Interviewer: The target is a YCII-related domain-containing protein from Aliidongia: MFAVILSYVRPLEEVDQALAAHRAFLADFYAAGFGIASGRQVGRTGGVIIATAPSRAALEAELEKDPFKVKGLAQYDIYEFTPTMTHPALKGVVN

The starting binder is an antibody Fv, numbered sequentially along each chain: VH: QVQLVQSGSELKKPGASVKVSCKASEYNIRDAINNWVKQAPGQGFEWMGWIFDEFDKTTYAQGFTGRFVFSLDTSVSTAYLQISSLKAEDTATYYCANKVVPYLLYWGQGTTVTVSS VL: DVVMTQTPPSLPVNPGEPASISCRSSQSVDSEYSEWRSHWYLQKPGQSPQLLIYKLSNRASGVPDRFSGSGSGTDFTLKISWVEAEDVGVYFCSQALSSPLTFGGGTKLEIK

Where do they meet?

Designer: VH covers a target helix from Arg23 to Ala31, with VH Phe52 and Phe55 against its Ala27 and Tyr30. VL meets the loops around target Phe34 and Pro54. The structures, and every verdict on whether binding rises, falls or holds, are computed rather than measured.

Interviewer: With that as the parent, what comes of glutamate in place of VH Tyr103, leucine in place of VL Lys55 and tyrosine in place of VL Leu97?

Designer: The design ranks lower. In the parent, VH Tyr103 hydrogen-bonds to the target's Gly92 backbone, VL Leu97 rests on its Ala32 and Phe34, and VL Lys55 grazes its C-terminus. The mutant cannot be placed reliably, so its contacts are unknown.

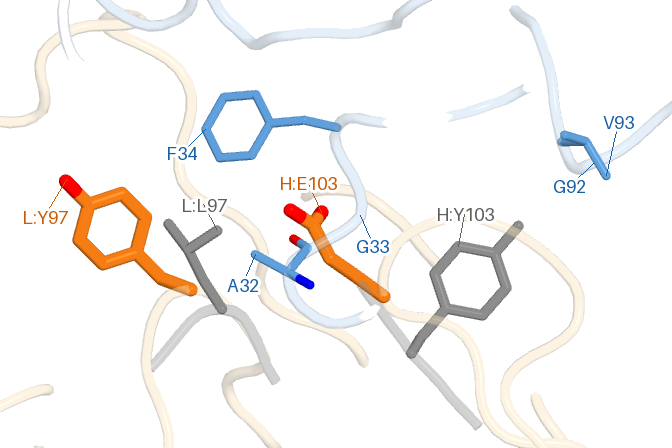
VL Leu97Tyr and VH Tyr103Glu are overlaid on the parent's pose near target Ala32, Phe34 and Gly92, with old side chains gray, new ones orange and target residues blue. Only one of the repeated predictions is pictured each time, with dashes for its possible hydrogen bonds; the description keeps to bonds found in a majority of the models.

Interviewer: And in VH, valine in place of Ile33, tyrosine in place of Glu54 and glycine in place of Tyr103?

Designer: Predicted binding is reduced. VH Ile33 originally touches target Ala31, and VH Glu54 makes a backbone hydrogen bond with target Arg23. Glycine removes the tyrosine side chain, but an uncertain pose leaves the cause open.

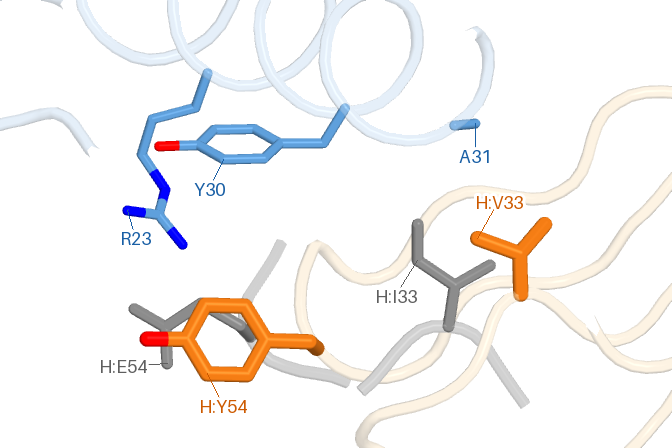
VH Ile33Val and Glu54Tyr appear with target Arg23, Tyr30 and Ala31.

Interviewer: What about valine in place of both VH Ile33 and Phe55, with glycine in place of both VL Glu32 and Tyr54?

Designer: It ranks lower, with no dependable pose. The parent's VH Phe55 covers target Arg23, Leu26, Ala27 and Tyr30, while VL Glu32 meets target Ser55 and Ala57. Every replacement is smaller, so lost packing is plausible.

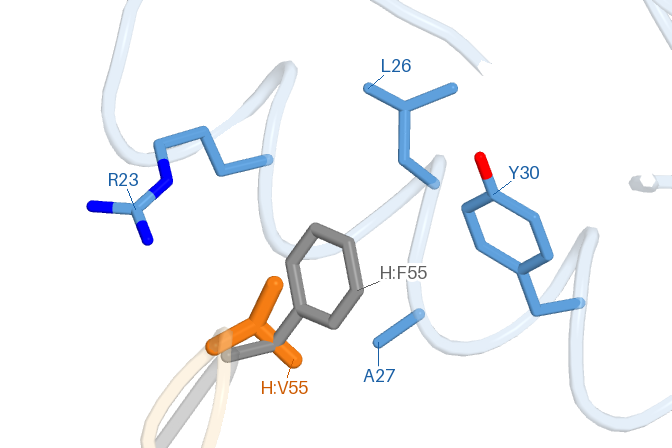
VH Phe55Val is shown with target Arg23, Leu26, Ala27 and Tyr30.

Interviewer: Aspartate in place of VH Phe55, valine in place of VL Tyr33 and alanine in place of VL Glu35?

Designer: That is predicted to impair binding. Aspartate would bring charge to a largely nonpolar patch. VL Tyr33 lies against target Phe34 and Ala58 and hydrogen-bonds to Glu62, a bond valine's side chain cannot make. The new arrangement is unresolved, so these are inferences.

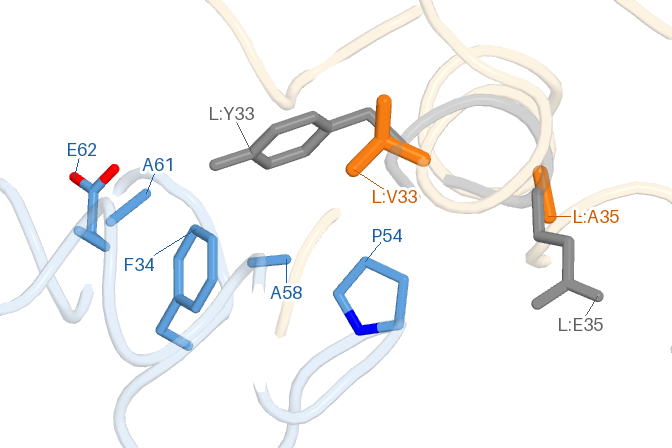
VL Tyr33Val and Glu35Ala appear with target Phe34, Ala58 and Glu62.

Interviewer: How about tyrosine in place of VH Phe55, leucine in place of VH Lys57 and phenylalanine in place of VL Leu97?

Designer: This design ranks lower. Leucine cannot keep VH Lys57's salt bridge to target Asp28. That may matter, though without a trustworthy pose the other mutations remain suspects.

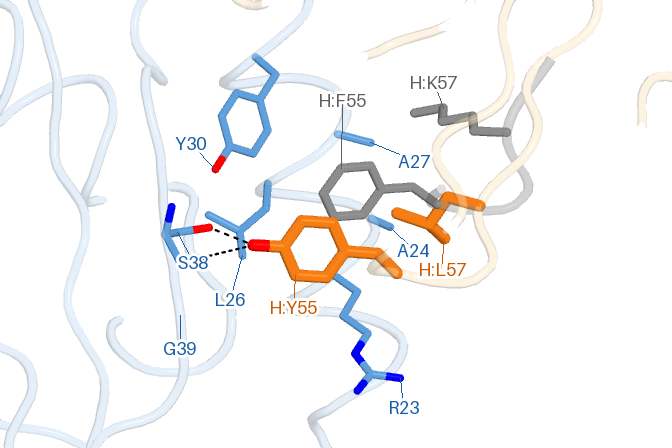
VH Phe55Tyr and Lys57Leu are drawn with target Arg23, Ala27 and Tyr30.

Interviewer: Valine in place of VH Phe55, phenylalanine in place of VH Lys99 and arginine in place of VL Tyr33?

Designer: Predicted binding falls. Two aromatic contact residues go, and phenylalanine lacks a side-chain donor to replace VH Lys99's hydrogen bond to the target's Ala31 backbone. Where the replacements settle is unclear.

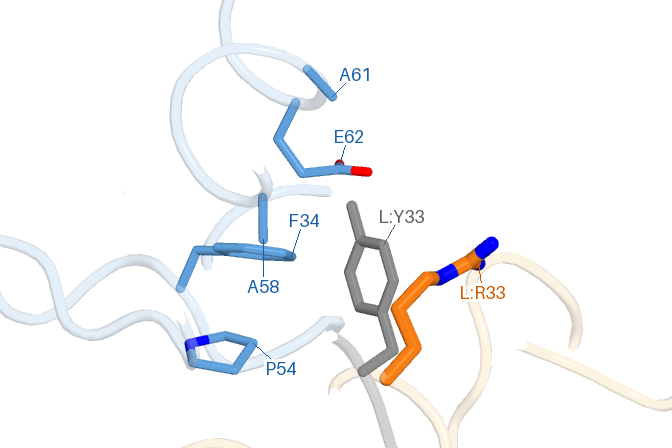
VL Tyr33Arg is shown with target Phe34, Ala58 and Glu62.

Interviewer: Suppose VH takes histidine in place of Phe52, proline in place of Lys99 and leucine in place of Tyr103, with phenylalanine in place of VL Glu32?

Designer: The combination ranks lower. Histidine is more polar than the ring facing target Ala27 and Tyr30, and proline cannot donate a hydrogen bond to target Ala31. No reliable structure confirms either explanation.

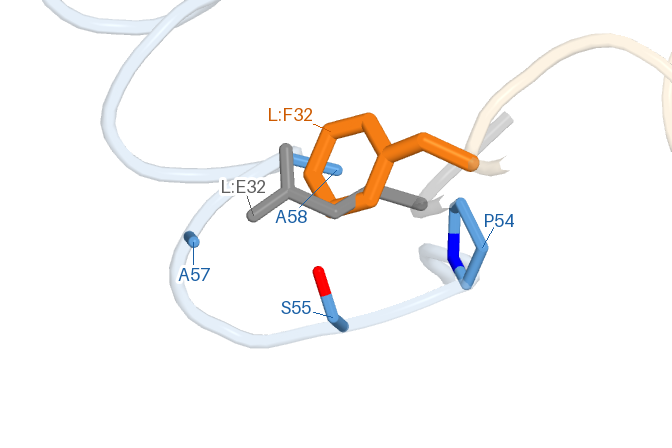
VL Glu32Phe appears with target Pro54, Ser55 and Ala57.

Interviewer: And tyrosine in place of both VH Glu54 and VL Glu32, with phenylalanine in place of VL Trp36?

Designer: These are predicted to impair binding. VL Trp36 bridges two target loops, at Gly33 and Phe34 and from Thr52 to Pro54. A smaller ring may span them poorly, although the mutant's placement is uncertain.

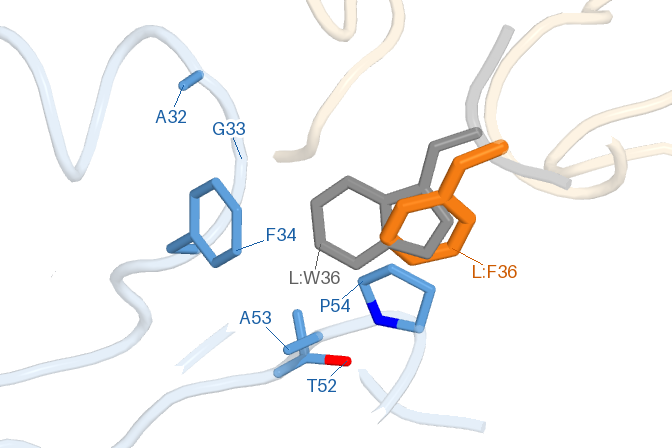
VL Trp36Phe is overlaid on the parent's pose beside target Gly33, Phe34 and Pro54.

Interviewer: What of phenylalanine in place of VH Tyr103 and, in VL, tyrosine in place of Glu32, asparagine in place of Tyr33 and tryptophan in place of Leu97?

Designer: It ranks lower, so the starting design remains the parent. Asparagine may lose packing against target Phe34, and tryptophan may crowd target Ala32, but the modelled complex is too doubtful to tell.

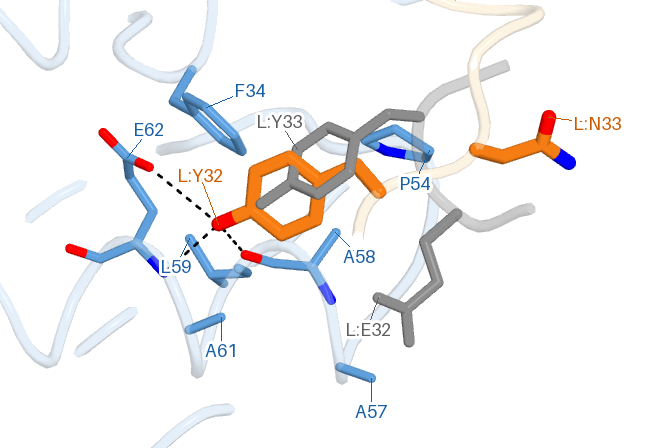
VL Tyr33Asn and Glu32Tyr are drawn with target Phe34, Ala57 and Glu62.

Interviewer: Valine in place of VH Ile33, leucine in place of VH Val101 and glycine in place of VL Ser98?

Designer: Predicted binding is improved, and this becomes the parent. VH Val101 only skims the target, whereas the longer leucine reaches its Val93, a plausible hydrophobic gain. VH Val33 keeps the target Ala31 contact, VL Gly98 brushes target Ala32, and VH Trp50 gains target Ala27. No mutation can be credited alone.

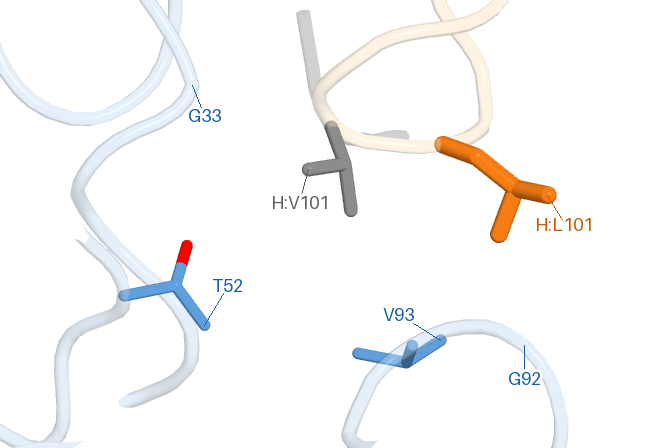
VH Val101Leu is shown with target Gly33, Thr52, Gly92 and Val93.

Interviewer: Then glutamine in place of VH Lys99 and, in VL, glutamate in place of Ser31, methionine in place of Tyr33 and leucine in place of Ala96?

Designer: This ranks higher, and all four carry forward. Glutamine keeps the bond to the target's Ala31 backbone without a charge. VL Tyr33 meets just target Pro54 in this parent, while flexible methionine also reaches Phe34. Either might help, as might VL Glu32's new contact with target Pro54. VL Glu31 and Leu96 make no consistent contact.

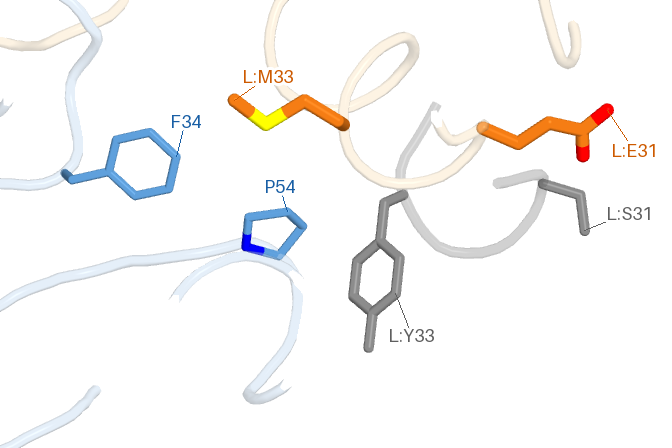
VL Tyr33Met and Ser31Glu appear with target Phe34 and Pro54, the old binder overlaid on the new pose.

Interviewer: Serine in place of VH Asp31, leucine in place of VH Phe52 and threonine in place of VL Ser99?

Designer: Predicted binding is reduced. Leucine keeps target Ala27 but loses Tyr30, suggesting that the ring's reach matters. Neither of the other positions engages the target steadily, before or after.

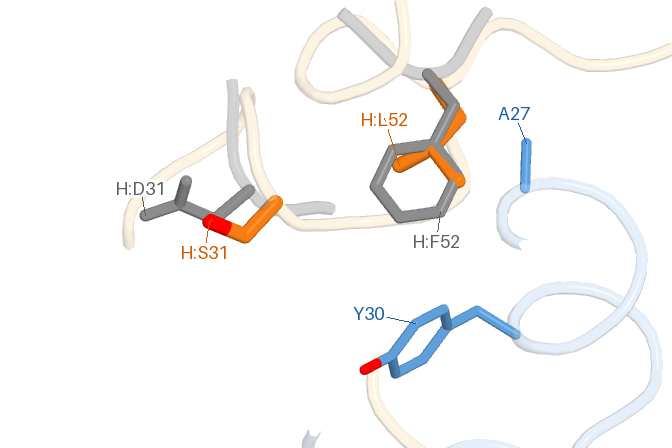
VH Phe52Leu and Asp31Ser are drawn with target Ala27 and Tyr30.

Interviewer: What if leucine in place of VH Phe52 comes with phenylalanine in place of VH Leu101 and arginine in place of VL Lys55?

Designer: That ranks far lower. Leucine again loses target Tyr30, and VH Lys57 loses target Ala24. Phenylalanine still meets target Val93, and arginine only grazes the surface. The contacts don't fully explain so large a drop.

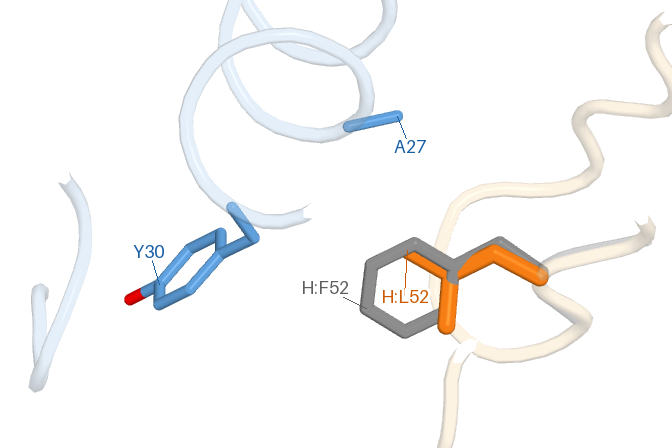
VH Phe52Leu is shown beside target Ala27 and Tyr30.

Interviewer: And tyrosine in place of both VH Phe52 and VL Trp36, with valine in place of VH Leu101?

Designer: The design ranks lower. Both VH replacements keep their partners, though VH Lys57 loses target Ala24. VL Tyr36 hydrogen-bonds to the target's Gly33 and Thr52 backbones but gives up packing against Gly33 and Phe34. Those bonds may not repay the loss of tryptophan's broad face.

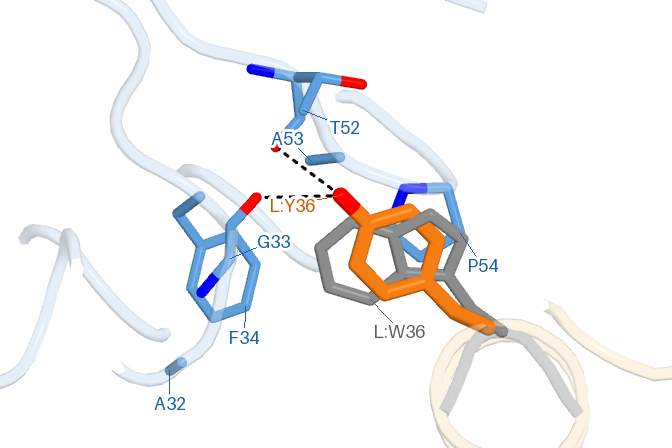
VL Trp36Tyr appears with target Gly33, Phe34, Thr52 and Pro54.

Interviewer: Phenylalanine in place of VH Tyr103, threonine in place of VL Ser99 and arginine in place of VL Pro100?

Designer: Together they are predicted to improve binding, and they are kept. Unlike serine, VL Thr99 sits against target Asp28 and Ala31, and VL Leu96 now meets target Ala32. These gains may outweigh VH's lost bond to target Gly92 and lost packing against target Ala24 and Gly33. VL Arg100 has no stable contact, but threonine had none beside proline either, so replacing proline may reshape the loop.

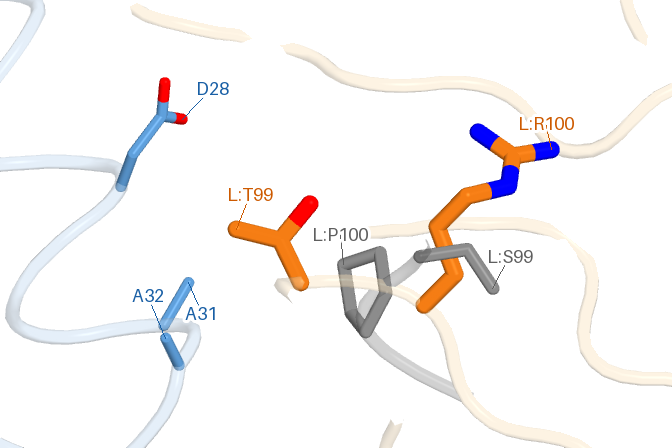
VL Ser99Thr and Pro100Arg are drawn with target Asp28, Ala31 and Ala32.

Interviewer: Which design is best overall?

Designer: That one, which ranks far higher than the start, with moderate confidence in its predicted interface: VH: QVQLVQSGSELKKPGASVKVSCKASEYNIRDAVNNWVKQAPGQGFEWMGWIFDEFDKTTYAQGFTGRFVFSLDTSVSTAYLQISSLKAEDTATYYCANQVLPFLLYWGQGTTVTVSS VL: DVVMTQTPPSLPVNPGEPASISCRSSQSVDEEMSEWRSHWYLQKPGQSPQLLIYKLSNRASGVPDRFSGSGSGTDFTLKISWVEAEDVGVYFCSQLLGTRLTFGGGTKLEIK

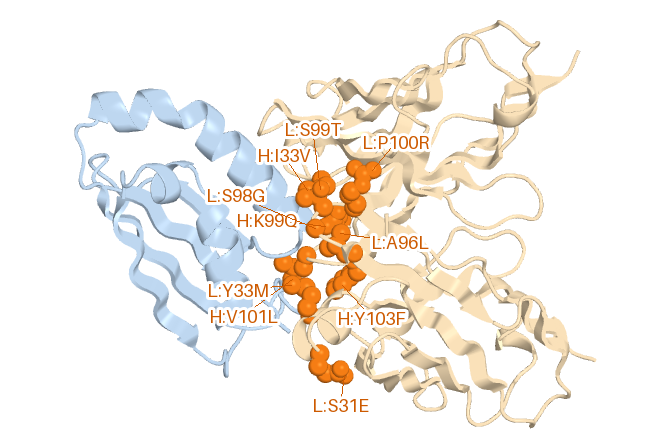
The whole final complex shows the target in pale blue, the binder in pale orange and side chains changed from the start as orange spheres.

Interviewer: So what does this target want?

Designer: The predictions favor aromatic rings over its alanine-rich surface: VH Phe52 and Phe55 on the helix, and VL Trp36 across the loops. Around them they favor nonpolar side chains, such as VH Leu101 at target Val93 and VL Met33 at target Pro54, with VL Leu96 and the small Thr99 against the helix. The polar anchors are salt bridges from VH Glu54 and Lys57 to target Arg23 and Asp28, and VH Gln99's bond to the target's Ala31 backbone.

They disfavor shrinking those rings or removing the bridge to target Asp28. Every design combines mutations, however, so each single-position lesson remains an inference.